Side-chain replacements in a nanobody against a Flavobacteriales four-helix bundle protein

An aspartate on a helix was the landmark of this site, with the nanobody's CDR2 loop gathered around it and a stretch of hydrophobic surface close by. The target was a four-helix bundle protein from Flavobacteriales, possibly a single domain of it. All structures and outcomes described here were computed predictions, and none was measured in a laboratory.

Target sequence: MPSIKFLKKEINNSIGEIIEDVYTWQLSNPNSDLKKSDLIIDKAISVFDDLILKIHKNRKEGKNNGFKIIKEDLNSAIVELNNSLSKLS

Starting nanobody sequence: QVQLQESGGGLVQAGGSLRLSCAASRSSGIIIITNWYRQPPGMQRELVATIKRSGSTEYADSVKGRFTISRDRARNTVYLQMNSLKPEDTGVYYCNAYVWLSSGRLAEGYWGQGTQVTVSS

The predicted pose of the binder on its target:
């Protein structure tokens, strides 16, 4: 099982990539409505906060396979966020 | 990297209004969430209002209906309109921003230096 440090780094990097992709889209589309793309950023941050809370909760409760479940939740969220991003163009 | 500067505080009578401003410096970061906190005399700092990047807002129960948070994206400034002020609204008001840095680091909280609001009866 990966360490807490490694898992937090994966969450940070995956969520960060989404935020940067959205920001790049916004810079390339200055005349477009920003509401939908801003909502993707809001969702990305919500996912980050939720997963960090789940890490802390798993540390205190000591649940088996907790980090595996958190990693699966991250992967599912990233798929959903990328789908939302693809719909902007 | 992001510098936040609050302004608009002062002395006002109960029932009055003030508008606080939080201006963010141009930087390499993306501001995602902006919060207003306040610290009443002798008490802990408490969250007052939040605005997310989409414009979604949340408020502490004690200020709902009286305070409005808003954003001017072009001026990189967040406002807190405070109406129907009460003596219990007295305190130092702090702007706090959750920022994604261009270096690929996740957002960190940045704080302004605070602006004093005093509501007299």
């Amino acid at each position: 099982m990966p360490s807490i440090k490694f898992l937090k780094k994966e969450i940070n990097n995956s969520i960060g990539e989404i935020i940067e992709d959205v920001y790049t889209w916004q810079l390339s589309n200055p005349n477009s409505d920003l509401k939908k793309s801003d909502l993707i950023i809001d969702k990305a941050i919500s996912v980050f906060d939720d997963l960090i809370l789940k890490i802390h909760k798993n540390r205190k409760e000591g649940k088996n396979n907790g980090f595996k479940i958190i990693k699966e939740d991250l992967n599912s969220a990233i798929v959903e966020l990328n789908n939302s991003l693809s719909k902007l163009s | 990297q992001v510098q936040l500067q609050e302004s608009g505080g002062g002395l006002v009578q109960a029932g009055g209004s003030l508008r606080l401003s939080c201006a963010a410096s141009r930087s390499s970061g993306i501001i995602i969430i902006t919060n207003w906190y306040r610290q009443p005399p002798g008490m802990q700092r408490e969250l007052v209002a939040t605005i997310k990047r989409s414009g979604s807002t949340e408020y502490a129960d004690s200020v709902k209906g009286r305070f409005t948070i808003s954003r001017d994206r072009a001026r990189n400034t967040v406002y807190l309109q405070m109406n129907s002020l009460k003596p219990e609204d007295t305190g130092v008001y702090y702007c706090n921003a959750y920022v994604w840095l261009s270096s690929g680091r996740l957002a960190e909280g940045y704080w302004g230096q605070g602006t004093q609001v005093t509501v007299s009866s």

Residues are numbered sequentially along each chain, not by an antibody scheme. Each mutant was made from the running best, initially the starting design, and compared with it.

1. The first replacement was Ser54 to Lys, in the binder's CDR2. The serine had rested against target Asp38 and Leu39, with backbone hydrogen bonds to Lys35 and Asp42 and a side-chain hydrogen bond to Asp42. What lysine did to predicted binding was weaken it greatly. No reliable bound arrangement emerged, so new contacts could not be assigned. A positive charge might seem suited to two aspartates, but the long side chain probably did not fit where serine had.

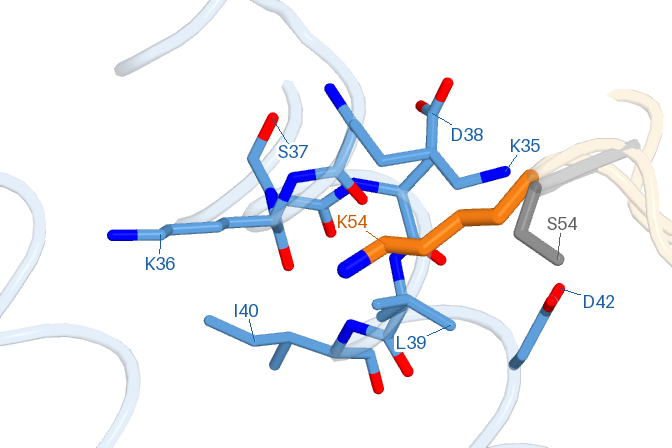
Binder Ser54 (gray) to Lys (orange), laid onto the earlier design's pose, with target residues in blue, including Lys35, Asp38, Leu39 and Asp42. Dashes in these pictures mark polar contacts in a single prediction; the text follows the consensus of the predictions, so the two can differ.

2. Binder Ser54 to Arg removed the same hydroxyl from beside target Asp38, Leu39 and Asp42. Predicted binding with arginine worsened. This mutant could not be placed on the target with confidence either. Arginine pairs well with carboxylates when it has room to line up with them, and that room was presumably lacking.

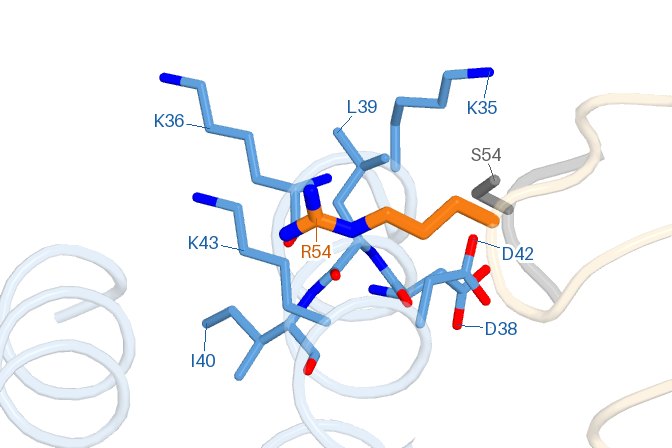
Binder Ser54 to Arg, laid onto the earlier design's pose, near target Lys35, Asp38, Leu39, Asp42 and Lys43.

3. Binder Arg53 to Tyr changed the neighboring CDR2 position. The arginine had lain against target Asp38 and Ile41, forming a salt bridge with Asp38, a hydrogen bond to Gln26 and a backbone hydrogen bond to Asp42. The likely effect of tyrosine was that modelled binding got much stronger, and this mutant became the running best. Tyrosine kept all of those contacts except the salt bridge. Elsewhere, binder Ile33 and Leu106 came to touch target Ile45, while framework Arg73 left target Leu34. A rigid ring may have covered this surface better than a flexible chain while still reaching Gln26.

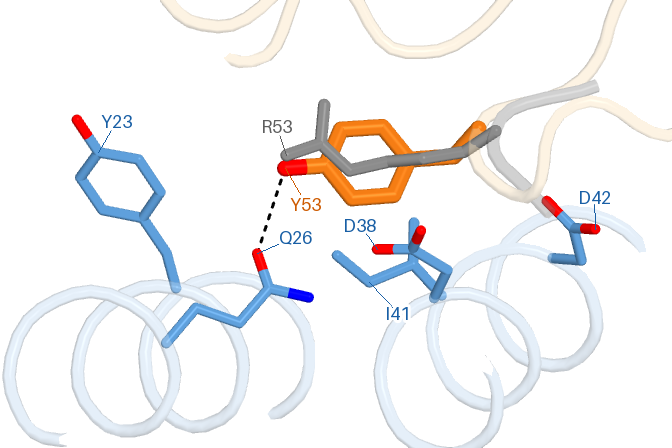
Binder Arg53 to Tyr, with target Tyr23, Gln26, Asp38, Ile41 and Asp42.

4. Binder Lys52 to Arg kept the charge of a CDR2 residue that had leaned on target Asp42. The resulting nanobody was predicted to be a looser binder than the running best. Arginine still touched Asp42 but formed no salt bridge. Binder Ile33 lost contact with target Ile45, and binder Leu106 lost its backbone hydrogen bond to target Asn12, which binder Trp100 now touched. The broader side chain may have nudged the whole nanobody without adding anything locally.

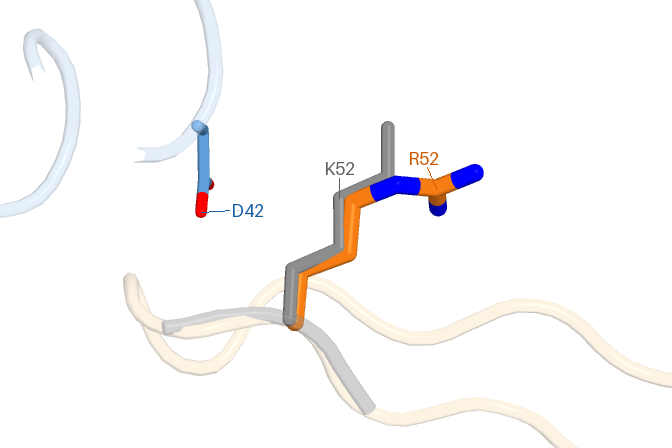
Binder Lys52 to Arg, beside target Asp42.

5. Binder Ser54 to Tyr put an aromatic ring where serine had touched target Asp38 and Leu39 and bonded to Asp42 through both backbone and side chain. Checked in silico, it looked like a severe downgrade. The prediction gave no trustworthy placement. Tyrosine also carries a hydroxyl, but so far from the backbone that it probably could not stand in for serine's.

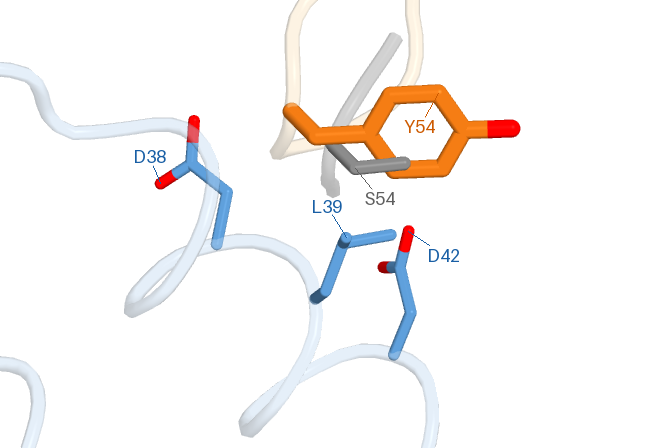
Binder Ser54 to Tyr, with target Asp38, Leu39 and Asp42.

6. Binder Ser54 to Pro exchanged the hydrogen-bonding partner of target Asp42 for a compact, cyclic residue. What proline did to computed binding was weaken it sharply. The position of the nanobody was left uncertain. Proline has neither a hydroxyl nor a backbone NH, and it restricts the shape of a loop, so it probably could not offer Asp42 the same bonds.

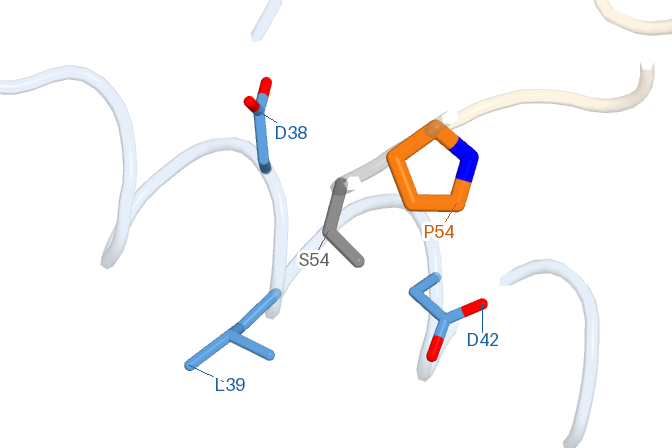
Binder Ser54 to Pro, with target Asp38, Leu39 and Asp42.

7. Binder Tyr53 to Lys returned a positive charge to this CDR2 position. The tyrosine had covered target Asp38 and Ile41, with a hydrogen bond to Gln26 and a backbone bond to Asp42. Predicted binding with lysine worsened greatly, and no dependable pose was found. Since arginine had also done less well than tyrosine, the ring's shape seemed to matter more than a charge opposite Asp38.

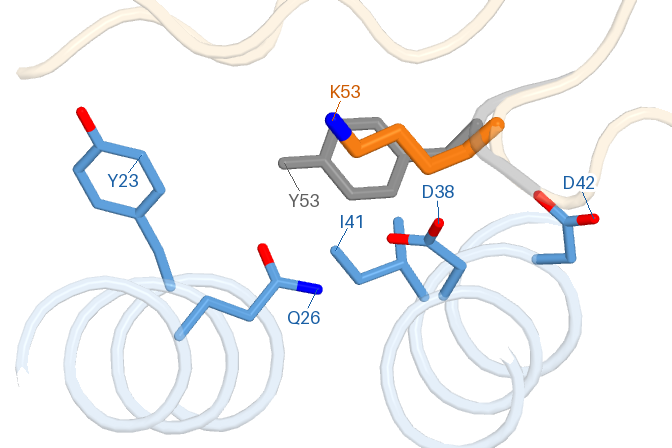
Binder Tyr53 to Lys, with target Tyr23, Gln26, Asp38, Ile41 and Asp42.

8. Binder Leu106 to Ile moved a side-chain branch point in CDR3. The leucine had nestled against target Ile45 and Phe48 and made a backbone hydrogen bond to Asn12. The likely effect of isoleucine was that modelled binding got weaker. Only the contact with Phe48 survived at this position. Branching next to the backbone probably altered how the loop lay, even though size and hydrophobicity were nearly unchanged.

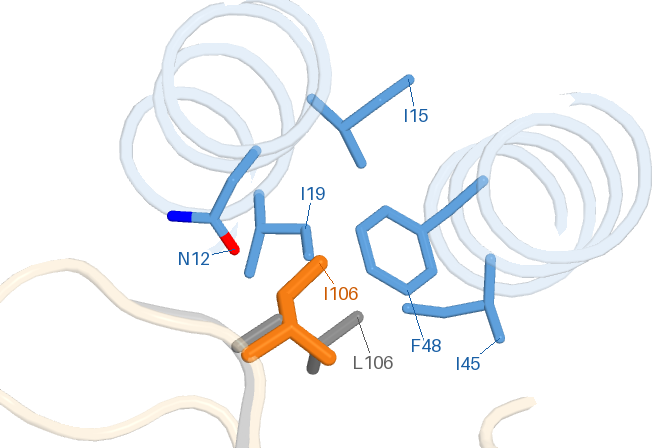
Binder Leu106 to Ile, with target Asn12, Ile15, Ile19, Ile45 and Phe48.

9. Binder Ala107 to Ile enlarged a CDR3 residue that had made no consistent contact with the target. The resulting nanobody was predicted to be a tighter binder, and it became the running best, carrying both Tyr53 and Ile107. The isoleucine settled against target Ile15, Ile45 and Phe48 and made a backbone hydrogen bond to Asn12, while binder Leu106 gave up its contacts there. Binder Ile30 and Ile32 also reached target Ile19, and binder Trp100 reached target Asn12. The loop appeared to have shifted so that position 107 took over its neighbor's role and covered more of the hydrophobic patch.

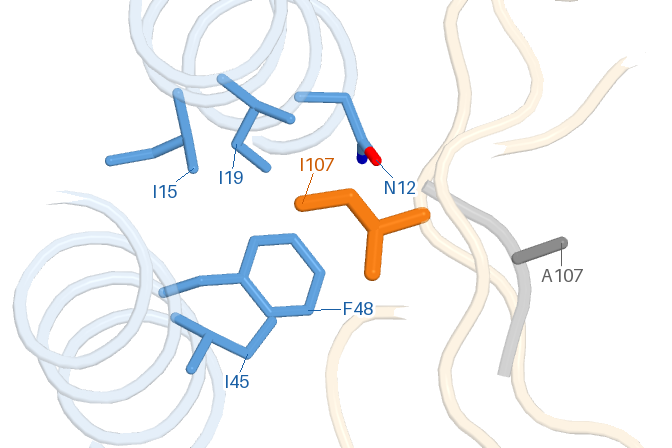
Binder Ala107 to Ile, with target Asn12, Ile15, Ile19, Ile45 and Phe48.

10. Binder Ser54 to Tyr was made again, now alongside Ile107. The serine had still touched target Asp38 and Leu39 and hydrogen-bonded to Asp42. Checked computationally, the mutant looked like a major downgrade. This time a pose was available, in which tyrosine lay against target Lys35, Asp38 and Leu39 and kept the backbone bond to Asp42 but lost the side-chain bond. Binder Tyr98 gained a hydrogen bond to target Asp49, while binder Ile32 and Lys52 parted from target Ile19 and Asp42, respectively. The ring's bulk probably disturbed the close fit of CDR2.

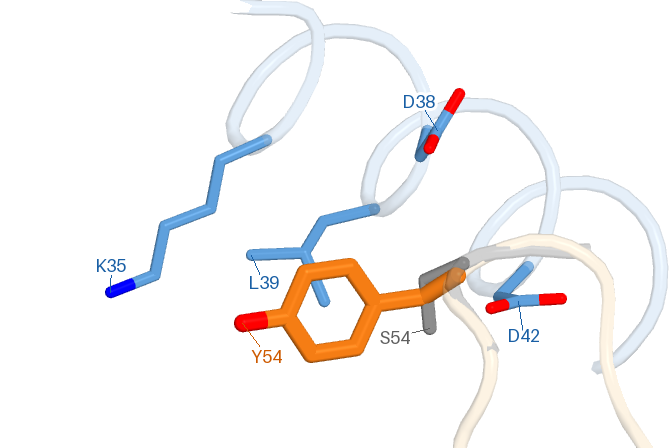
Binder Ser54 to Tyr, with target Lys35, Asp38, Leu39 and Asp42.

11. Binder Ser54 to Asn placed a modestly larger polar group where serine had met target Asp38, Leu39 and Asp42. What asparagine did to predicted binding was weaken it greatly. Yet it preserved serine's contacts, including the hydrogen bonds, and also pressed against Asp42. The contacts did not explain this result. Crowding or poorer bond geometry was possible, and simply having a hydrogen bond to Asp42 was evidently not enough.

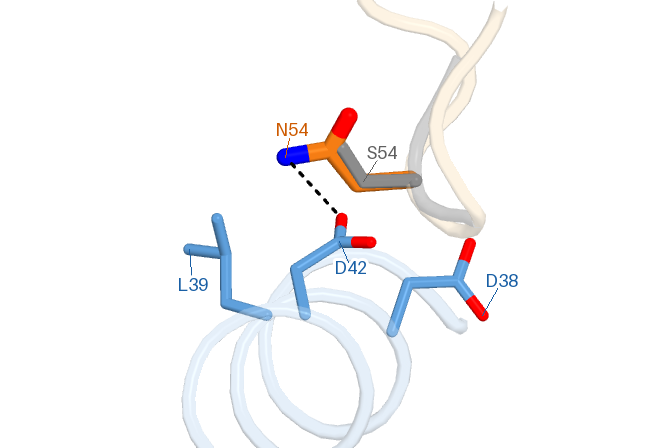
Binder Ser54 to Asn, with target Asp38, Leu39 and Asp42.

12. Binder Tyr53 to Ala removed the side chain that had spanned target Asp38 and Ile41 and bonded to Gln26. Modelled binding with alanine worsened sharply. Alanine retained the contact with Ile41 and the backbone bond to target Asp42, but reached neither Gln26 nor Asp38. With no contacts changed elsewhere, the loss most likely came from the missing ring and hydroxyl.

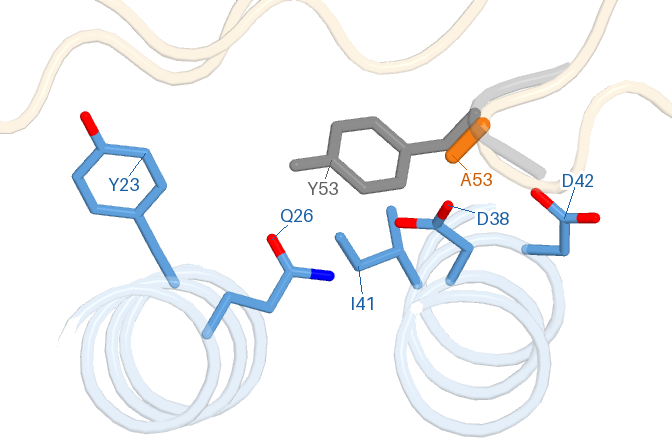
Binder Tyr53 to Ala, with target Tyr23, Gln26, Asp38, Ile41 and Asp42.

13. Binder Ser54 to Arg was repeated with Tyr53 and Ile107 in place, again removing the serine that touched target Asp38 and Leu39 and bonded to Asp42. The likely effect was that computed binding got much weaker. No convincing complex emerged. The gains made elsewhere had apparently not created room for a long side chain here.

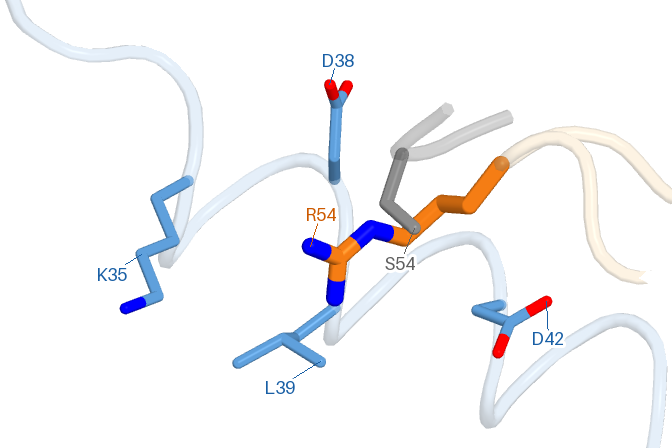
Binder Ser54 to Arg, with target Lys35, Asp38, Leu39 and Asp42.

14. Binder Ser54 to Lys was also repeated in this background, exchanging the hydroxyl bonded to target Asp42 for an amine on a long chain. The resulting nanobody was predicted to be a far looser binder than the running best. Its placement was again unresolved. As before, charge attraction seemed unable to make up for losing serine's fit.

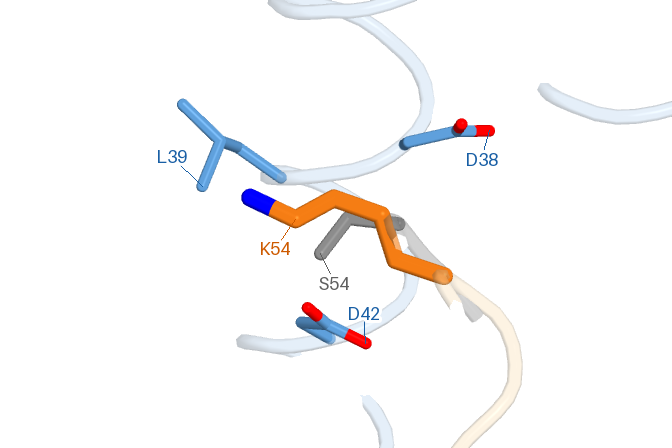
Binder Ser54 to Lys, with target Asp38, Leu39 and Asp42.

15. Binder Tyr53 to Leu put an aliphatic side chain where tyrosine had rested on target Asp38 and Ile41 and bonded to Gln26. Checked in silico, it looked like a large downgrade. Leucine still touched Asp38 and Ile41 and kept the backbone bond to target Asp42, but the Gln26 bond vanished, and binder Ile30 and Ile32 drew away from target Ile19. The position seemed to need flat packing and a polar tip together, since arginine had reached Gln26 and still fallen short of tyrosine.

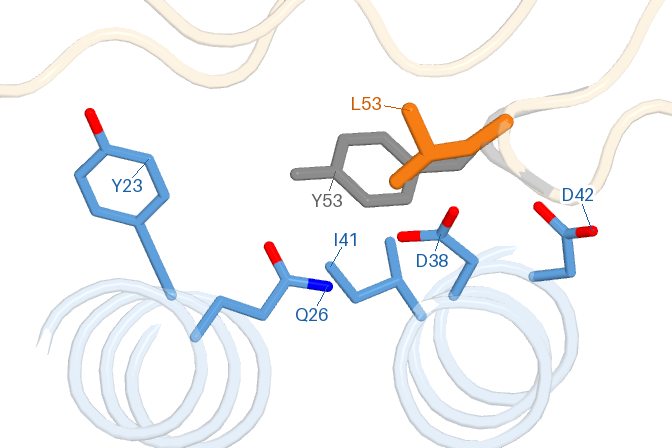
Binder Tyr53 to Leu, with target Tyr23, Gln26, Asp38, Ile41 and Asp42.

16. Binder Ile107 to Val trimmed one carbon from the CDR3 residue that had contacted target Ile15, Ile45 and Phe48 and made a backbone bond to Asn12. What valine did to predicted binding was weaken it. Valine held no lasting contact with the target. Binder Ile30 and Ile32 lost target Ile19, and binder Trp100 lost target Asn12. Meanwhile, binder Leu106 regained its backbone bond to Asn12, and binder Tyr98 touched and hydrogen-bonded to target Asp49. Valine, like alanine, was probably too short to anchor the loop in its shifted position.

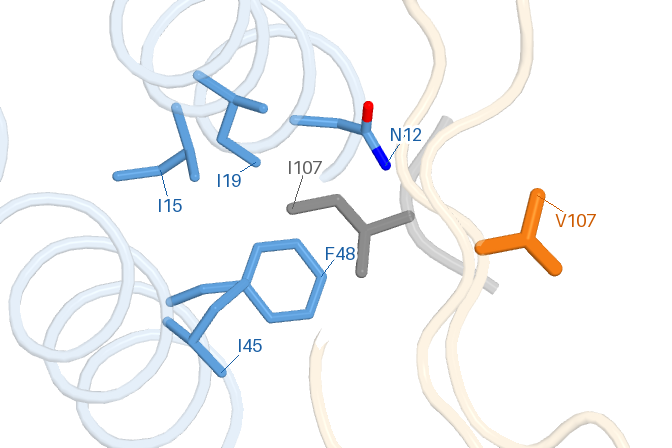
Binder Ile107 to Val, with target Asn12, Ile15, Ile19, Ile45 and Phe48.

The best design overall was mutant 9, which carried Arg53 to Tyr and Ala107 to Ile. It was predicted to bind far better than the starting nanobody, and its interface was modelled with confidence.

Final nanobody sequence: QVQLQESGGGLVQAGGSLRLSCAASRSSGIIIITNWYRQPPGMQRELVATIKYSGSTEYADSVKGRFTISRDRARNTVYLQMNSLKPEDTGVYYCNAYVWLSSGRLIEGYWGQGTQVTVSS

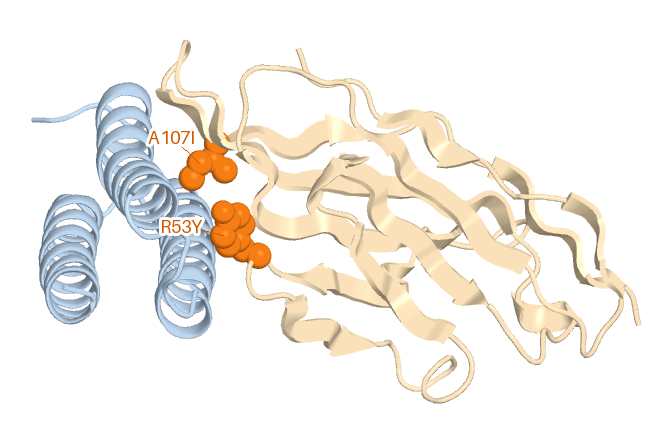
The whole final complex, with the target in pale blue, the binder in pale orange, and binder Tyr53 and Ile107 as orange spheres.

The predictions favored a binder that held two regions of this target. Around target Asp42, they favored tyrosine at binder position 53, lying over target Asp38 and Ile41 and reaching Gln26, and serine at position 54, whose small hydroxyl side chain outperformed every alternative tried. At the hydrophobic patch of target Ile15, Ile45 and Phe48, they favored a nonpolar side chain at binder position 107 long enough to reach the surface, as isoleucine was.

Other contacts supported these in the final model, though no replacement tested them. Binder Ile30, Ile32, Tyr98 and Trp100 together covered target Ile19, Tyr23 and Ile45, and binder Arg73 and Arg105 formed salt bridges with target Asp38 and Glu20, respectively.

The predictions disfavored anything larger than serine at binder position 54, proline included, as well as losing the tyrosine at 53 or shortening the side chain at 107. Even the conservative Lys52 to Arg and Leu106 to Ile cost predicted binding where they were tried. Although the site was acidic, adding positive charge to CDR2 never helped, and the predictions consistently favored side chains whose shape fitted the surface.